# Side-chain swaps in a minibinder against MioC

The target was MioC, a small bacterial protein of the flavodoxin family. The site combined a helix bearing several glutamates with neighbouring loops that offered exposed backbone, hydrophobic side chains and further acidic groups. Nothing was tested at the bench: all structures and effects on binding came from a model's predictions.

Target sequence: MADITLISGSTLGGAEYVAEHLAEKLEEAGFTTETLHGPLLEDLPASGIWLVISSTHGAGDIPDNLSPFYEALQEQKPDLSAVRFGAIGIGSREYDTFCGAIDKLEAELKNSGAKQTGETLKINILDHDIPEDPAEEWLGSWVNLLK

Starting binder, 69 residues: GDSDDYELVTLEVELQNKDGETLKVRVEEYVPNDEVEDDRKVRRIMYKALIKIMKKHGFNEEDVIIIDQ

Predicted starting complex, target first:
């Protein structure tokens, strides 16, 4: 069982590459990781540490490859009380609902009993060519909260 | 080395935005031969180049679907 499960979704792979980059940094720091792109809820451990990374499609929507996961959270209401999670959203401030996808995922995870560690990172793609840089900076602080 | 120390990596994709406009992108990057075997590094290089081209044409990852790859 990996120490940290990374869960990612995006249209072109942006969140996927952030997740892979962070997994590399976590392993360099001594954690074991498992990275899942667009997983189903049944593919995930019901305990441990999750790091959820999601872009936003349009005006606050879940990317297609994470929609089944999100819908399963809503429909099944699994018991995730043994799960701690971090959250990273990627989006554009051109939309009124900046990073709305990660907000929706957060709410459903908390509704299922998962406990958020640290604060959500929201990355504005207008400020960054590649979101992995601000994600890596945030990760440095976030891992210290996992004690 | 020189040109023999690099490999050309190519990505082609066709995208459609929410307004129905299409963009065909061809990304070409020269990658050092000792780095080309690192699949994650190569994919990241190609993604960065793709996003830059899309931004020049007013296309954003949040607004597109893939219609050919």
């Amino acid at each position: 069982m990996a120490d940290i499960t990374l869960i990612s979704g995006s249209t072109l792979g942006g969140a996927e590459y952030v997740a892979e980059h962070l997994a590399e940094k976590l392993e360099e720091a001594g954690f074991t990781t498992e990275t899942l792109h667009g997983p189903l809820l049944e593919d995930l451990p019901a305990s441990g540490i999750w790091l959820v990374i999601s872009s936003t499609h349009g005006a606050g929507d879940i990317p297609d490859n994470l929609s089944p996961f999100y819908e399963a959270l809503q429909e099944q209401k699994p018991d995730l009380s043994a799960v701690r999670f971090g959250a990273i959203g990627i989006g554009s401030r051109e939309y009124d609902t900046f990073c709305g996808a990660i907000d929706k995922l957060e709410a459903e995870l908390k509704n299922s009993g998962a406990k958020q560690t640290g604060e959500t990172l929201k990355i504005n793609i207008l400020d960054h060519d590649i979101p992995e840089d601000p994600a890596e900076e945030w990760l440095g602080s976030w891992v210290n909260l996992l004690k | 080395g020189d040109s023999d120390d690099y490999e050309l990596v190519t990505l082609e994709v066709e995208l459609q935005n929410k307004d129905g406009e299409t963009l065909k992108v061809r990304v070409e990057e020269y990658v050092p031969n000792d780095e080309v075997e690192d699949d994650r590094k190569v994919r990241r290089i190609m993604y960065k180049a793709l996003i830059k081209i899309m931004k020049k044409h007013g296309f954003n990852e949040e607004d597109v679907i893939i219609i050919d790859q």

The binder laid its helix along the target's Tyr17 and Glu20, while the following loop reached toward the target's Leu12, His57 and Tyr95. Each variant was made from, and compared with, the best design so far, the incumbent. Swapped residues are always the binder's.

## Arg40 to Ala, Arg43 to Met, Glu61 to Asp

Arg40 had rested against the target's Glu20, and Arg43 had formed a salt bridge with it. Glu61 had touched the target's Leu12 and hydrogen-bonded to the backbone of Leu12, Gly13 and Gly14. This variant's predicted hold on the target was weaker than the incumbent's, and it had no reliable docking. Aspartate may have been too short to reach that backbone, though three simultaneous swaps left the cause open.

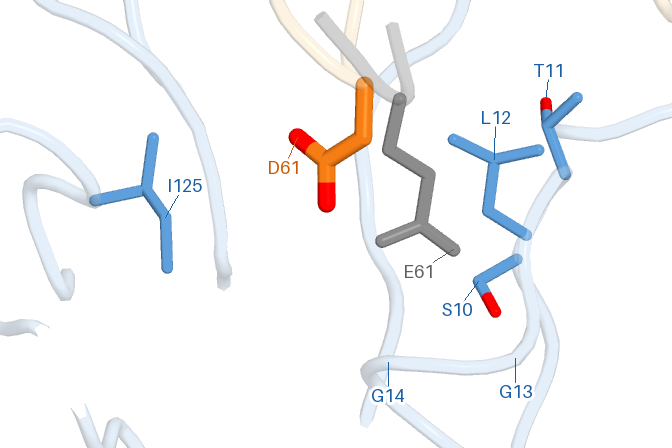
Glu61 to Asp near the target's Leu12, Gly13 and Gly14, with the old side chain gray, the new one orange and target residues blue. Each close-up shows one of several predicted models, with close polar atoms joined by dashes; only those that persist from model to model count as bonds in the text.

## Arg40 to Ala, Lys52 to Arg, Glu61 to Leu

Arg40 and Glu61 had the contacts just described, while Lys52 had no lasting partner. Predicted affinity decreased relative to the incumbent, and the binder's placement was again uncertain. Leucine's side chain cannot accept hydrogen bonds, which made position 61 a plausible, though not isolated, cause.

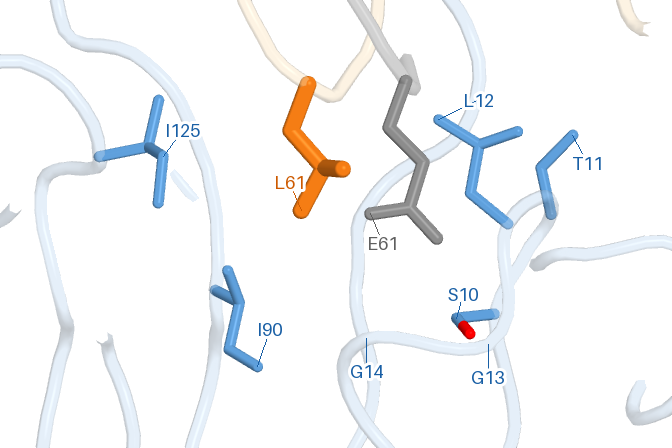
Glu61 to Leu beside the target's loop from Ser10 to Gly14.

## Lys18 to Ser

Lys18, in a binder loop, had only grazed the target's Tyr95. The computed effect was inconsequential. Serine made no persistent contact, so the lysine had probably contributed little.

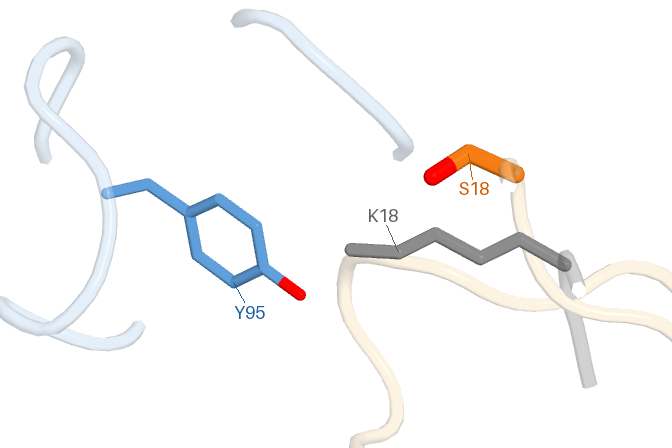
Lys18 to Ser, with the target's Tyr95.

## Arg26 to Asp

Arg26 sat on the binder's second strand without a regular target partner. The variant was predicted to bind about as tightly as the incumbent. Aspartate found no partner either, and the charge reversal was presumably too remote to matter.

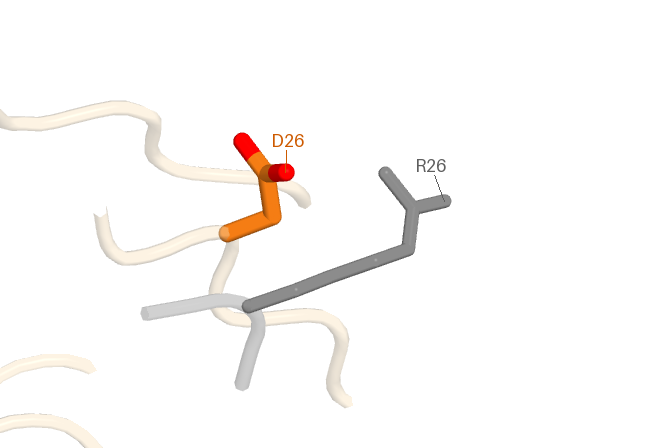
Arg26 to Asp, with no target residue near enough to draw.

## Glu61 to Arg

This swap alone replaced the glutamate that bonded to the backbone of the target's Leu12 to Gly14. Binding was expected to fall, and no convincing complex emerged. Flavodoxins typically use this loop's backbone amides to cradle a phosphate. A carboxylate can imitate that anion, whereas arginine is bulkier, positive and itself a hydrogen-bond donor, which likely explained the loss.

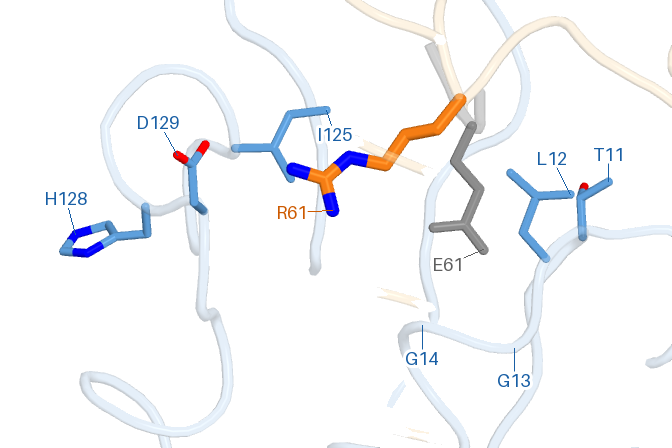
Glu61 to Arg near the target's Thr11 to Gly14, His128 and Asp129.

## Arg40 to Glu

Arg40, early in the binder's helix, had leaned on the target's Glu20. The modelled association was about as strong as the incumbent's. Glu40 kept that contact despite lying near the like charges of the target's Glu20 and Glu24. The binder's Arg44 moved its salt bridge from the target's Glu132 to Glu24, perhaps offsetting the repulsion.

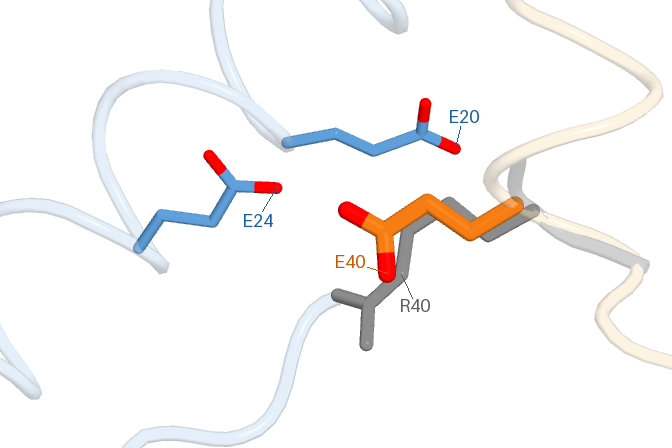
Arg40 to Glu near the target's Glu20 and Glu24, with the old binder laid onto the new pose.

## Met54 to Ile

Met54, late in the helix, had packed against the target's Leu12. Predicted affinity was essentially maintained. The shorter, branched isoleucine only skimmed that leucine, but the binder's Leu15 and Leu50 now met it, apparently making up the difference.

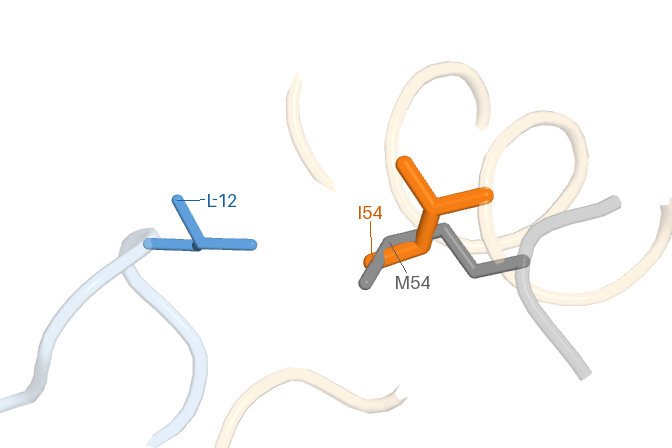
Met54 to Ile beside the target's Leu12.

## Arg43 to Met, Tyr47 to Arg, Glu61 to Lys

Arg43 had paired with the target's Glu20, Tyr47 had covered its Leu12, Gly14 and Tyr17, and Glu61 had held its loop backbone. The prediction judged the combination detrimental, with no dependable binding mode. A positive charge at 61 could have sufficed, as arginine had shown, so little could be concluded about the other swaps.

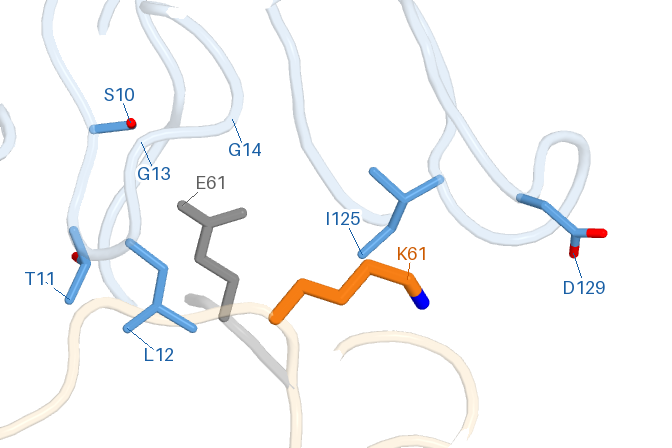
Glu61 to Lys near the target's Ser10 to Gly14, with the variant laid onto the earlier design's pose.

## Arg43 to Tyr, Tyr47 to Phe, Lys48 to Asn

These helix residues had met the target's Glu20, the patch from its Leu12 to Tyr17, and its Ile130, respectively. The complex was predicted to be looser than the incumbent's, and its geometry was unresolved. Removing two positive charges opposite an acidic surface may have hurt, but no swap was tested separately.

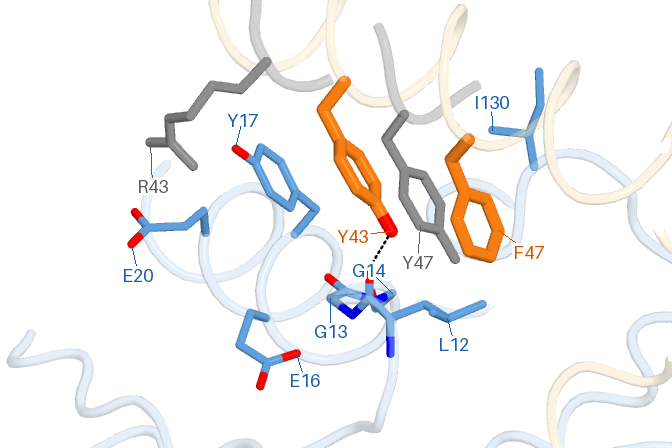
Tyr47 to Phe and Arg43 to Tyr, with the target's Leu12, Tyr17 and Glu20.

## Arg44 to Asn, Val64 to Ser

Arg44 had packed on the target's Tyr17, hydrogen-bonded to its His21 and formed a salt bridge with its Glu132. Val64 had lain against the target's Leu12. Expected binding fell, and the binder could not be placed with confidence. Asparagine lacks arginine's reach and charge, and serine lacks valine's greasy surface, so either might have been responsible.

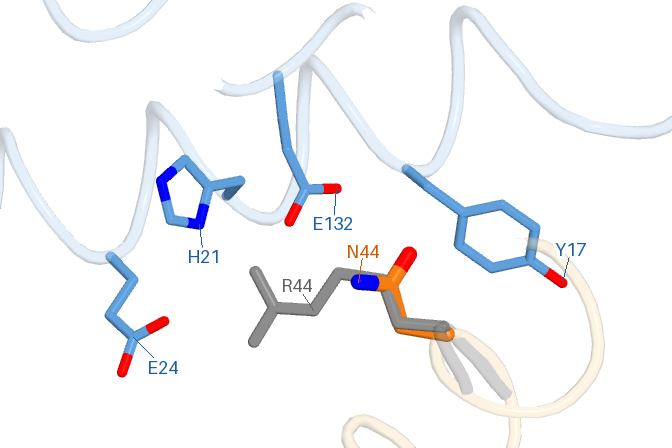
Arg44 to Asn near the target's Tyr17, His21 and Glu132, with the variant laid onto the earlier design's pose.

## Glu62 to Tyr

Glu62 had packed against the target's Thr56 and Gly91, its main chain bonding to the target's His57 and Gly58. The variant's predicted grip roughly equalled the incumbent's. Tyrosine instead settled against the target's Ser55, Ile90 and Ile125, seemingly trading hydrogen bonds for packing of similar worth.

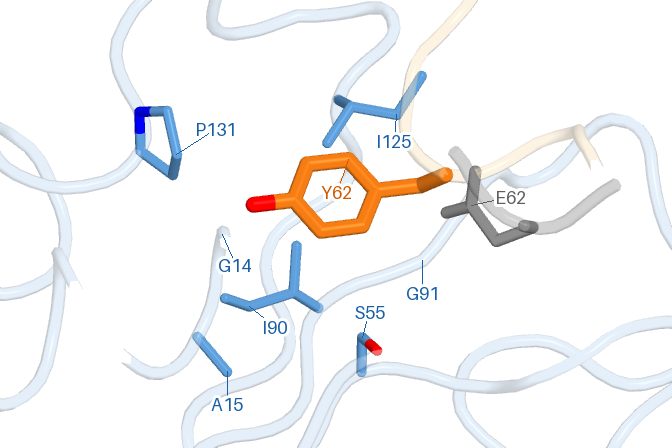
Glu62 to Tyr among the target's Ser55, Ile90 and Ile125.

## Arg40 to Lys, Glu62 to Gln

Arg40 had touched the target's Glu20, and Glu62 had sat between its Thr56 and Gly91. Predicted affinity increased, and this variant became the incumbent.

Lys40 added a salt bridge to the target's Glu24. Gln62 kept the main-chain bonds, packed against the target's Thr56 to Gly58 and Tyr95, and gained hydrogen bonds to the backbone of its Gly58 and Ser92. An amide can donate to backbone carbonyls where a carboxylate cannot, an attractive explanation, although the two swaps were never separated.

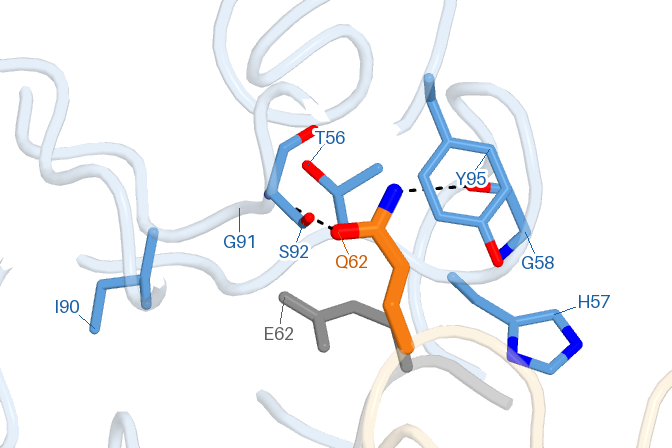
Glu62 to Gln with the target's Thr56 to Gly58, Ser92 and Tyr95.

## Lys40 to Glu, Tyr47 to Phe, Ile51 to Leu

Lys40 had paired with the target's Glu24, Tyr47 had covered its Leu12 to Gly14 and Tyr17, and Ile51 had brushed its Leu12. The computed verdict was unfavorable. Phe47 preserved the ring's packing, and Leu51 lightly touched the target's Asp129 and Ile130. Glu40, however, put a like charge beside the target's Glu20, and the binder's Lys48 lost a salt bridge to the target's Glu132. Electrostatics may have contributed, but Glu40 had been tolerated earlier and could not simply be blamed.

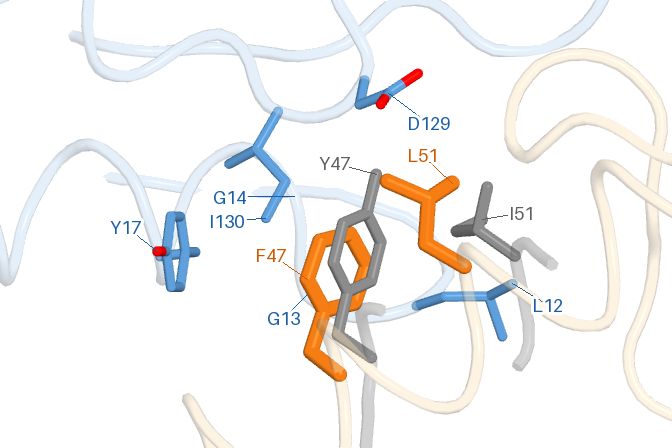
Tyr47 to Phe and Ile51 to Leu, with the target's Leu12, Tyr17, Asp129 and Ile130.

## Arg43 to Met

Arg43 had formed a salt bridge with the target's Glu20. The variant was predicted to bind more tightly, and it replaced the incumbent. Methionine made only glancing contact with the target's Tyr17, too little to explain the gain. The binder's Lys40 switched from the target's Glu24 to Glu20, apparently filling the vacancy, and the binder's Lys18 packed against the target's Glu94 and Tyr95. This swap had appeared in two losing variants, both of which also changed Glu61.

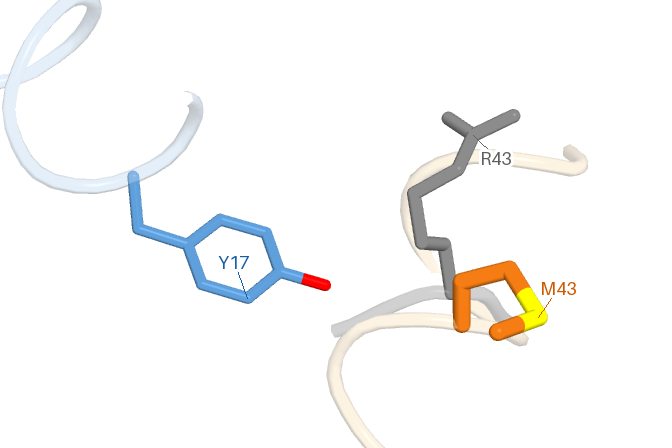
Arg43 to Met beside the target's Tyr17, with the old binder laid onto the new pose.

## Lys40 to Ala

Lys40 now supplied the salt bridge to the target's Glu20. Binding was expected to drop. Alanine kept no stable contact, and with Arg43 already gone, that glutamate was probably left without a positive partner.

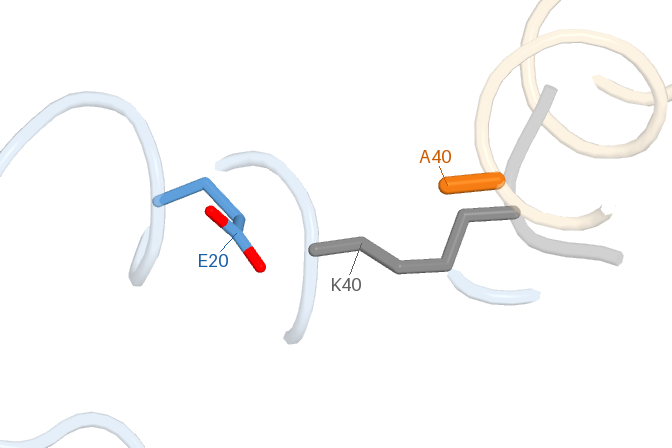
Lys40 to Ala opposite the target's Glu20.

## Lys40 to Ala, Met54 to Leu, Asn60 to Arg

Lys40 had paired with the target's Glu20, Met54 by now scarcely reached its Leu12, and Asn60, in the loop, had rested on its Ile125. The modelled interaction was stronger than the incumbent's, and all three swaps were carried forward.

The binder shifted on the target. Arg60 formed a salt bridge with the target's Glu94, Ala40 met its Glu20, and the binder's Met43 packed against the target's Glu16 and Tyr17. Leu54 remained marginal. Since Ala40 alone had lost ground, the other swaps evidently more than compensated, with Arg60 the likelier but unproven contributor.

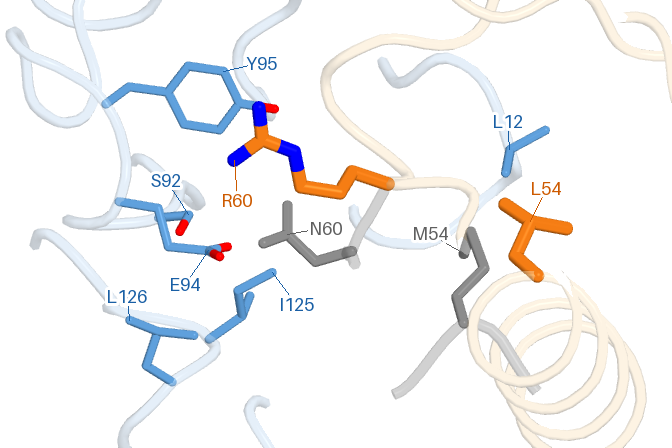
Asn60 to Arg and Met54 to Leu, with the target's Leu12, Glu94 and Ile125.

## Met43 to Lys, Arg60 to His, Gln62 to Glu

Met43 had packed against the target's Glu16, Tyr17 and Glu20, Arg60 had paired with its Glu94, and Gln62 had bonded to its Gly58 and Ser92. Predicted affinity decreased sharply, and no credible pose remained. Histidine is shorter than arginine and mostly neutral, glutamate lacks the amide donor, and lysine put charge into a packing contact. The starting design had docked with Glu62 and a positive residue at 43, so the collapse probably reflected the combination.

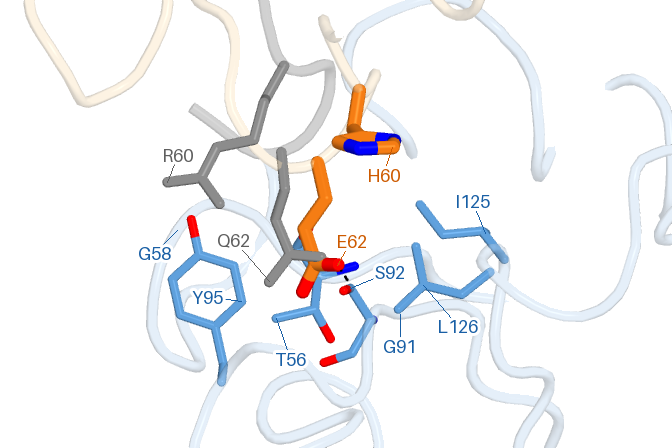
Gln62 to Glu and Arg60 to His near the target's Gly58, Ser92 and Tyr95.

## Ile51 to Phe

Ile51 had made only slight contact with the target's Leu12. The predicted effect was negligible, and the incumbent stayed. The ring reached the target's Ile125, Asp129 and Ile130, but these added contacts brought no clear benefit, for reasons the structure did not reveal.

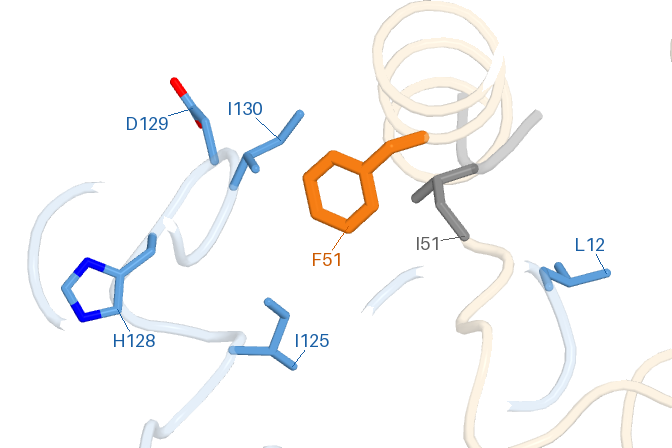
Ile51 to Phe against the target's Ile125, Asp129 and Ile130.

## Asp39 to Lys

Asp39, at the start of the helix, had no consistent target contact. The complex was predicted to be tighter, and the variant became the incumbent. Lys39 packed against the target's Glu20 and formed a salt bridge with it, while the binder's Ala40 gained contact with the target's His21. The swap probably helped by removing a negative charge near an acidic helix and restoring a partner for Glu20.

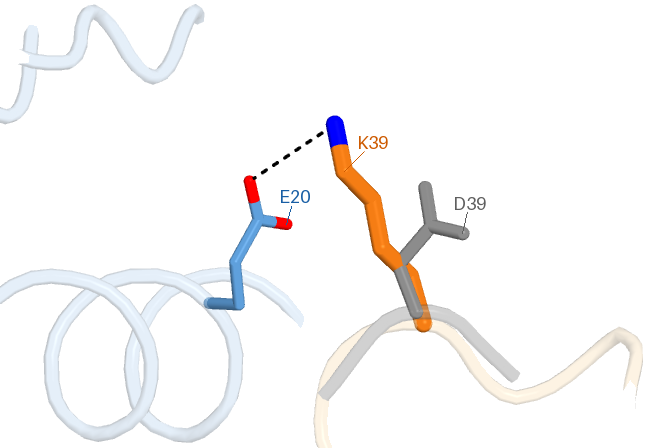
Asp39 to Lys beside the target's Glu20.

## The resulting design and the target's preferences

That last variant was the best overall, with a confidently modelled interface and far better predicted binding than the start. It carried Asp39 to Lys, Arg40 to Ala, Arg43 to Met, Met54 to Leu, Asn60 to Arg and Glu62 to Gln.

Final binder: GDSDDYELVTLEVELQNKDGETLKVRVEEYVPNDEVEDKAKVMRIMYKALIKILKKHGFREQDVIIIDQ

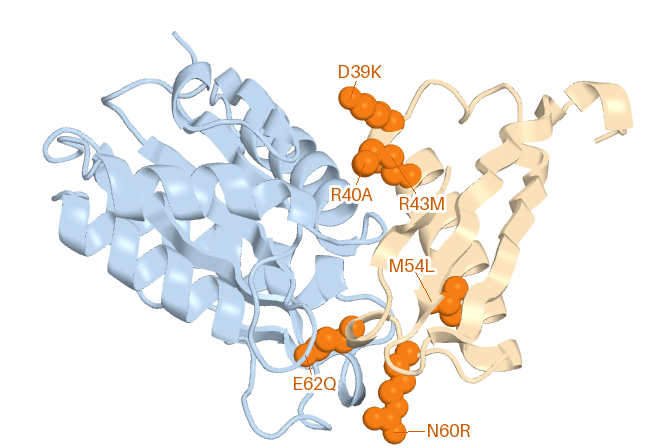
The final complex, with the target pale blue, the binder pale orange and side chains that differ from the start as orange spheres.

The predictions favored long positive side chains placed to reach the target's glutamates: binder Lys39 for Glu20, Arg44 for Glu132 and Arg60 for Glu94. The partner for the target's Glu20 could come from position 39, 40 or 43. With Lys40 available to supply it, methionine was preferred to arginine at 43.

The hydrophobic centre was the target's Leu12 and Tyr17. The binder's Tyr47 spanned both, with Leu50, Val64 and Ile66 against the leucine and Met43 against the tyrosine. Extra bulk at 51 earned no predicted gain.

In the binder's loop, the better designs had a neutral amide at 62 bonding to target backbone, and kept Asp63 against the target's Tyr95. Glutamate was favored at 61 despite the target's acidity: every variant replacing it fared worse, although only arginine was tested alone and its bonds to the target's backbone were no longer evident in the final model. The predictions argued against positive charge at 61, against shrinking Arg44 and Val64 together, and against giving up the salt bridge to the target's Glu20 without gaining something elsewhere.